Interviewer: The target is acidic phospholipase A2 from the king cobra, Ophiophagus hannah: NLLQFNYMIQCTIPGSRPFLDYMDYGCYCGTGVAGHPVDELDRCCQTHDLCYSKAEEQPKCSSLLNSPLMKKYSYTCSGGTLTCNDDNDECGAFICNCDRAARICFAGAPYNKENKELDIATRCQ

The starting design is a minibinder of 66 residues: QPPPGTPAGRRLRRRERLAELRFAVANFLPDLREDSKKGLSPGEVRDTLEIFAAWIKKQTKRILAA

Where is the site?

Designer: The target's helices contribute L2, L3, N6, Y7, F19 and L20. Its loops add N1, M23, D24, T31, S63, L64, L65, S67, L69, M70 and K72. All structures and binding effects here come from computation rather than measurement.

Interviewer: Each variant is compared with the best design so far, the incumbent. What does T48D do, in the binder's second helix?

Designer: Predicted binding is weaker, so the start remains the incumbent. The swap replaces a small neutral side chain with a charged one, but neither design can be placed reliably on the target, so contacts cannot explain the result.

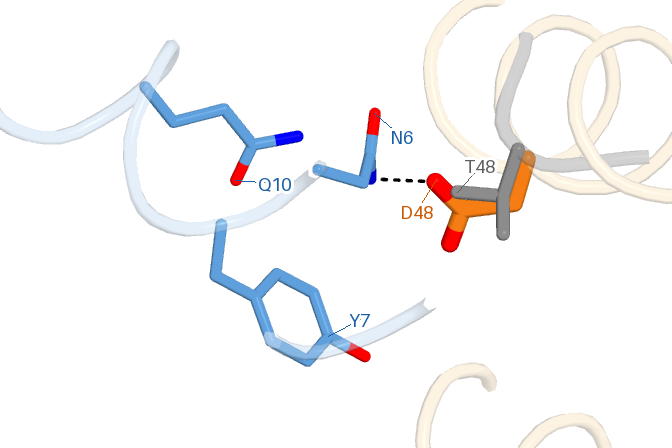
T48D is shown near target N6, Y7 and Q10, with the old binder laid onto the new pose, the old side chain gray, the new one orange and target residues blue. Dashes in these pictures mark polar contacts in a single prediction; the text goes by what most predictions agree on, which may be fewer bonds.

Interviewer: What about Q59E, farther along that helix?

Designer: Predicted binding is about the same, and Q59 stays. Trading an amide for an acid of similar size leaves the binder's placement unresolved.

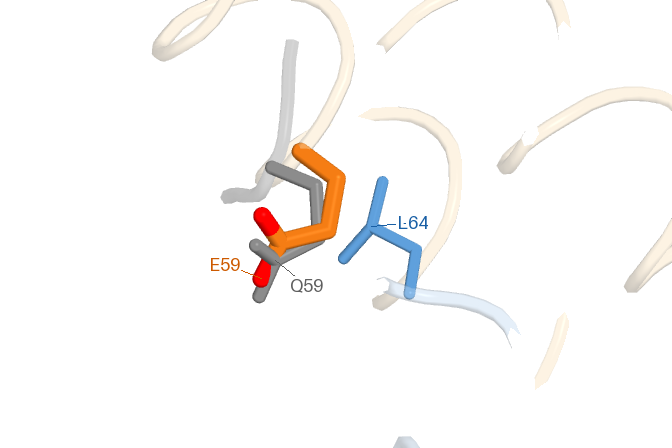
Q59E is shown with target L64.

Interviewer: And D31E in the first helix, together with T48A?

Designer: The pair is computed to be roughly neutral and is not kept. One swap lengthens an acid and the other trims a threonine, but the pose is still too uncertain to assign contacts to either.

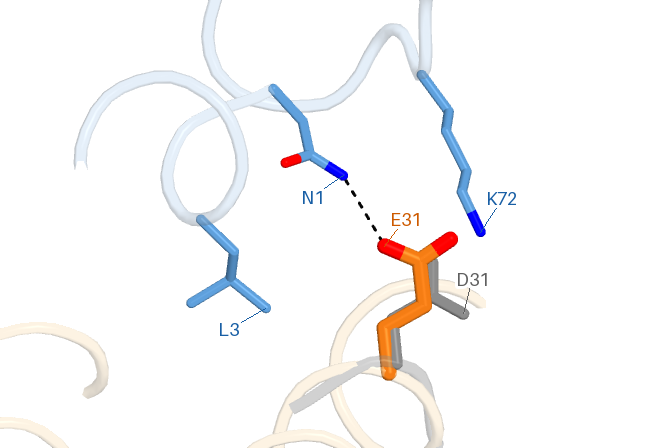
D31E is shown with target N1, L3 and K72.

Interviewer: How does F52L fare, in the second helix?

Designer: It is computed to be favorable, and this variant becomes the incumbent. The binder now takes a credible pose, with its L52 against target M70. A smaller, branched side chain may fit beside that methionine more easily than a rigid ring, though there is no dependable earlier pose for comparison.

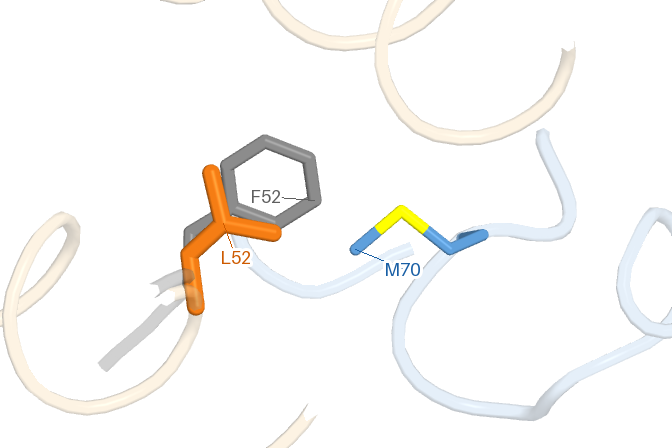
F52L is shown with target M70.

Interviewer: What happens with E44V, near the beginning of that helix?

Designer: Predicted binding is stronger, and V44 is carried forward. The glutamate only grazes target N6, F19 and L20, whereas valine settles against L20. The likely reason is that this nonpolar patch suits a compact hydrocarbon better than a carboxylate, which is costly to pull away from water.

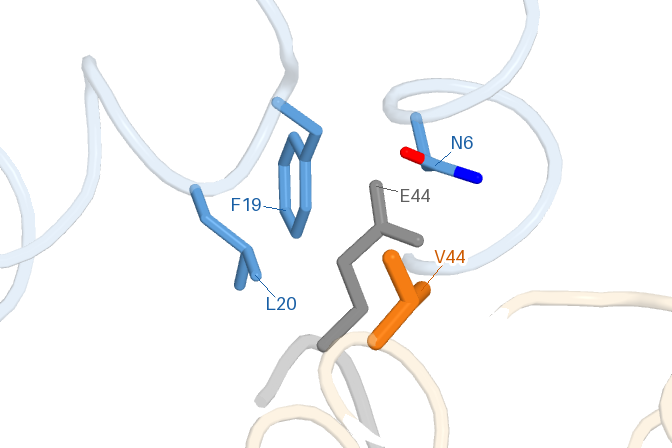
E44V is shown with target N6, F19 and L20.

Interviewer: And A24M, in the first helix?

Designer: That swap is computed to be unfavorable, so alanine stays. A24 already rests against target L65 and M70, and methionine also reaches L64. Elsewhere, binder E20 shifts from target S63 to L65 and binder V44 picks up target F19, while binder L21 and D47 lose target L64 and L20, respectively. The added bulk seems to disturb the surrounding fit.

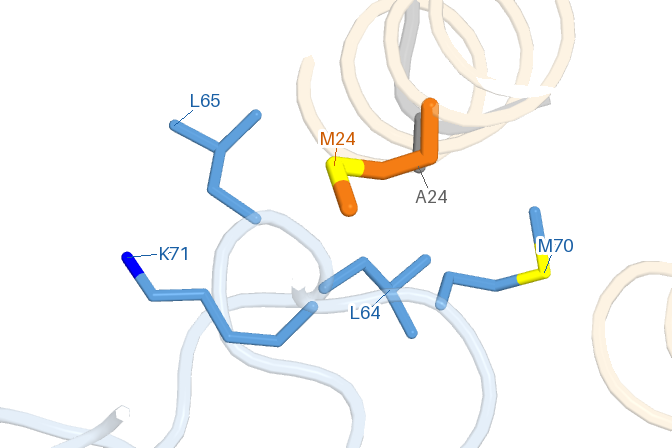
A24M is shown with target L64, L65, M70 and K71.

Interviewer: What about R17M in the binder's first helix, combined with L52F?

Designer: Predicted binding weakens, and neither is kept. Binder residue 17 only skims target L64 in either form, and residue 52 still meets target M70. Binder E20 gains target L65, but binder L21 loses target L64 and binder A24 loses target L65. The earlier F52L result makes the returning ring a plausible cause, although this pair cannot separate the two effects.

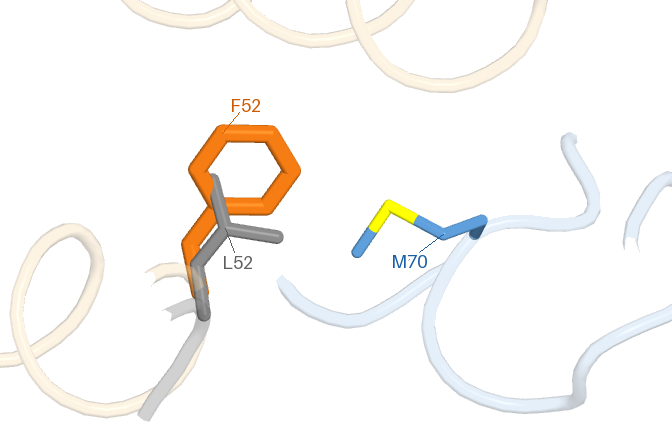
L52F is shown with target M70.

Interviewer: What does F23Y do, in the first helix?

Designer: Predicted binding hardly changes, and the incumbent stands. Phenylalanine lies against target L65, while tyrosine, with its extra hydroxyl, only brushes it. Binder R17 gains a hydrogen bond to the backbone of target S62, so a small loss and a small gain may cancel.

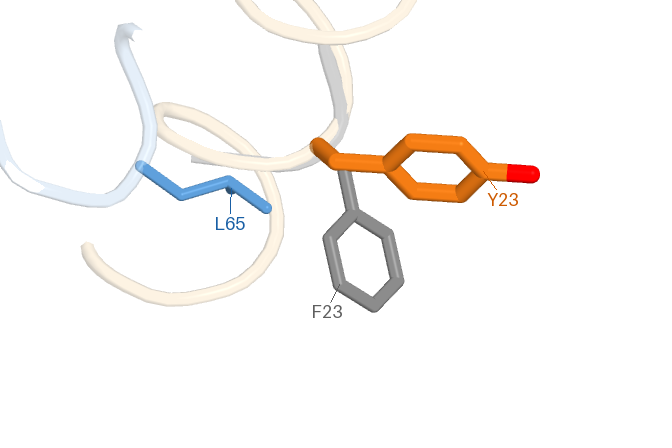
F23Y is shown with target L65.

Interviewer: And A24L, next door?

Designer: Predicted binding is weaker, so A24 remains. Like methionine, leucine adds target L64 to the contacts with L65 and M70, and binder W55 also gains L64. But binder E20 loses both its contact with target S63 and its hydrogen bond to the L64 backbone, and binder F28 leaves target N1. Both larger side chains touch more while their neighbors lose contacts, which suggests that alanine lets this helix sit close.

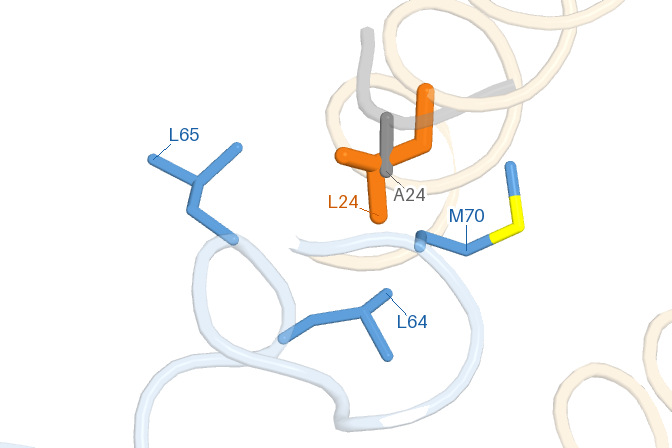
A24L is shown with target L64, L65 and M70.

Interviewer: How does D47V fare, in the second helix?

Designer: The swap is computed to be favorable and joins the incumbent. Aspartate contacts target L20, while valine spans L20 and M23. Binder V44 also gains target F19, though binder I51 gives up target M23. As at position 44, a turn away, replacing an acid with a nonpolar group probably suits this greasy surface.

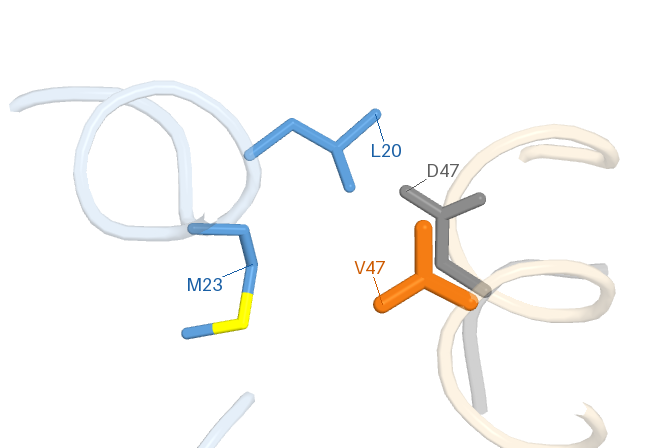
D47V is shown with target L20 and M23.

Interviewer: What about D35I in the first helix, along with V47I?

Designer: Predicted binding is far weaker, and both are dropped. Binder D35 touches target Y7 and hydrogen-bonds to it. Isoleucine there contacts target L3 and Y7, but its side chain cannot make that bond. Binder I47 keeps valine's partners, target L20 and M23. Meanwhile, binder E20 moves its packing from target S63 to L64, and binder A24 and F28 lose target L65 and N1, respectively. The missing hydrogen bond is a reasonable suspect, but extra bulk at 47 could contribute, and neither swap appears alone.

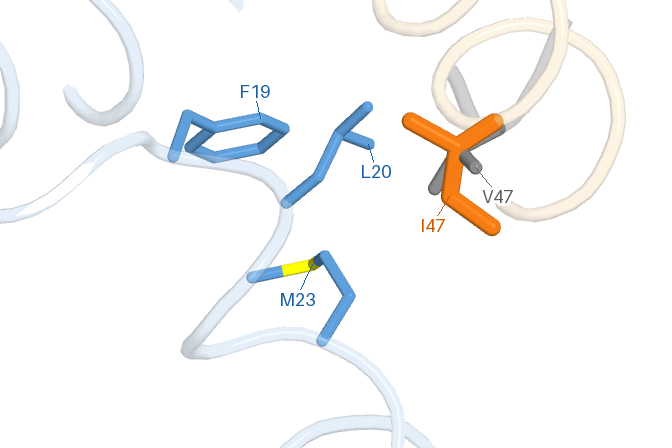
V47I is shown with target F19, L20 and M23.

Interviewer: And T48A on its own?

Designer: It is computed to be unfavorable, so threonine stays. T48 sits against target L2, whereas alanine makes only glancing contact with L2, L3 and F19. Binder V44 and V47 both lose target L20, even as V47 gains target F19 and binder I51 regains target M23. Threonine may hold this helix in register. The earlier neutral pair containing T48A had no settled pose, so perhaps there was little to disrupt.

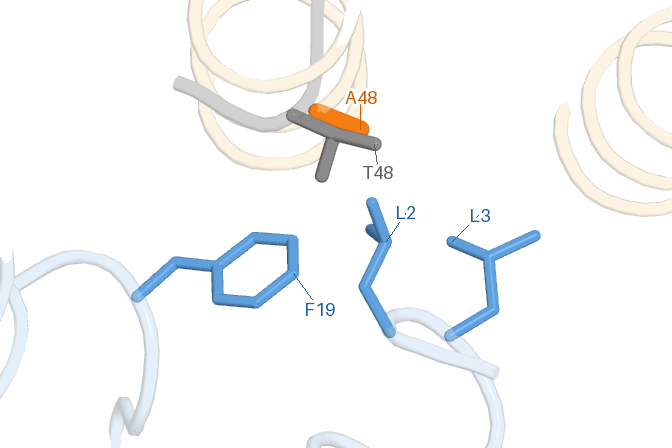
T48A is shown with target L2, L3 and F19.

Interviewer: And D31E on its own?

Designer: Predicted binding is essentially unchanged, and D31 is retained. Either acid forms a salt bridge with target K72. The longer glutamate also lies against that lysine, to no evident benefit, so the charge pairing seems to tolerate either length.

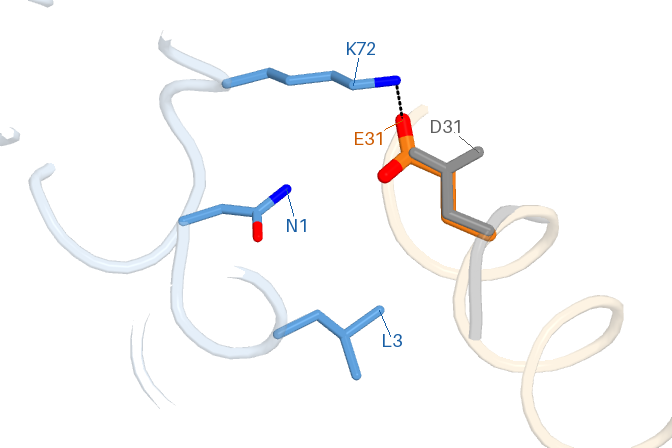
D31E is shown with target N1, L3 and K72.

Interviewer: What happens with F23E and E50R, one in each helix?

Designer: Together they make predicted binding stronger, and both are carried forward. In the incumbent, binder F23 only just reaches target L65, and glutamate makes fuller contact there, perhaps through its methylene groups. Binder E50 has no lasting partner on the target, while arginine forms a salt bridge with target D24. Offering a positive charge to that acid is an attractive explanation, but the gain belongs to the pair.

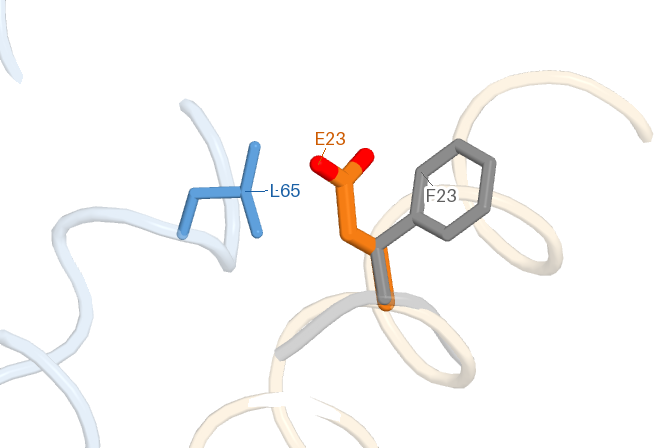
F23E is shown with target L65.

Interviewer: What does V44E do in this setting?

Designer: The reversal is computed to be unfavorable, and valine stays. Glutamate still contacts target F19 and L20 and adds a salt bridge with the target's R17. However, binder L40, in the loop, moves from target Y7 to F19, and binder V47 moves from target L20 to F19. Binder T48 loses target L2, while binder I51 gains target M23. The new ion pair apparently fails to repay the rearranged packing and the cost of a charge beside nonpolar residues.

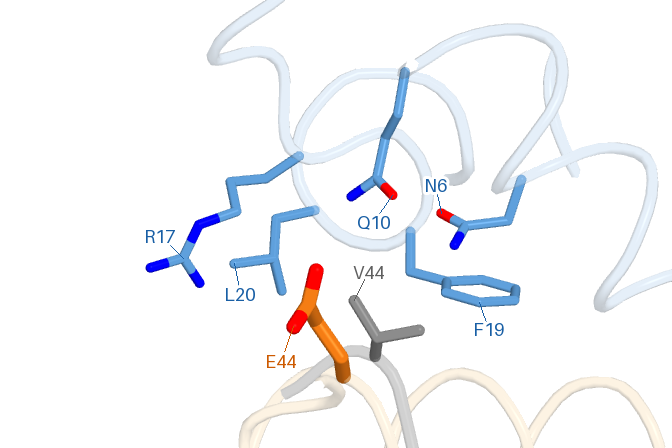
V44E is shown with target N6, Q10, R17, F19 and L20.

Interviewer: And T48A, with E23 and R50 in place?

Designer: Predicted binding is again weaker, so T48 is kept. Its contact with target L2 gives way to faint touches on L2, L3 and F19. Binder V47 trades target L20 for F19, and binder I51 gains target F19 and M23. The similar shift supports the idea that threonine helps position the helix.

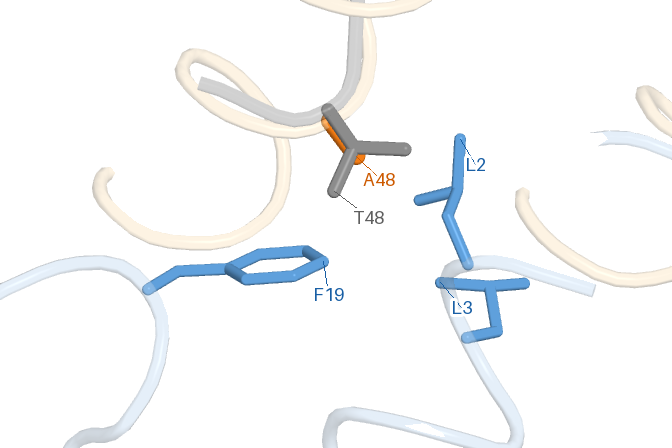
T48A is shown with target L2, L3 and F19.

Interviewer: Which design ranks best overall?

Designer: The one carrying F23E, E44V, D47V, E50R and F52L: QPPPGTPAGRRLRRRERLAELREAVANFLPDLREDSKKGLSPGVVRVTLRILAAWIKKQTKRILAA

Its predicted binding is far stronger than that of the start, and its interface is modelled with confidence.

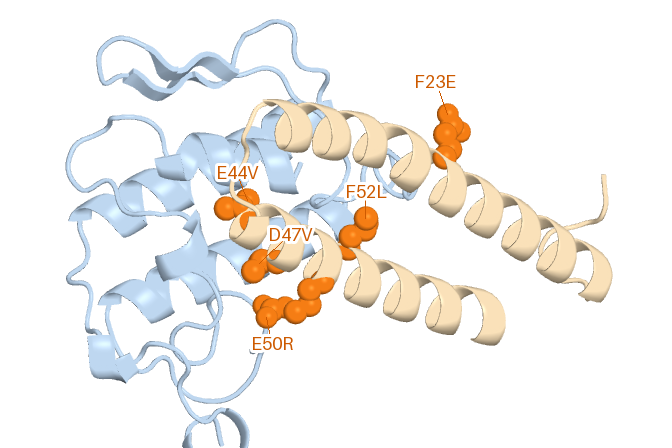
The whole final complex is shown with the target pale blue, the binder pale orange and the side chains that differ from the start as orange spheres.

Interviewer: What does this target want from a binder?

Designer: The predictions favor a closely fitted, mostly nonpolar face. On the binder's second helix, that means valines at 44 and 47 over target F19, L20 and M23, threonine at 48 against target L2, and leucine at 52 against target M70. On the first helix, it means a small residue at 24, facing target L65 and M70.

Around that face, they favor matched polar partners: binder D35 hydrogen-bonding to target Y7, either acid at 31 for target K72, and binder R50 for target D24, a swap assessed only alongside F23E.

Other binder residues carry the modelled interface without being varied. F28 covers target N1, L2, L3 and M70, while W55 lies against target S67, L69 and M70 and hydrogen-bonds to S67. E20 bonds to the backbone of target L64, and binder L21, L32, L40 and I51 add nonpolar contact.

The predictions argue against bulk at 24, acids at 44 or 47, alanine or aspartate at 48, phenylalanine at 52, and especially D35I combined with V47I. They favor judging a swap by the fit of the whole interface, since a new contact, even a salt bridge, can come at its neighbors' expense.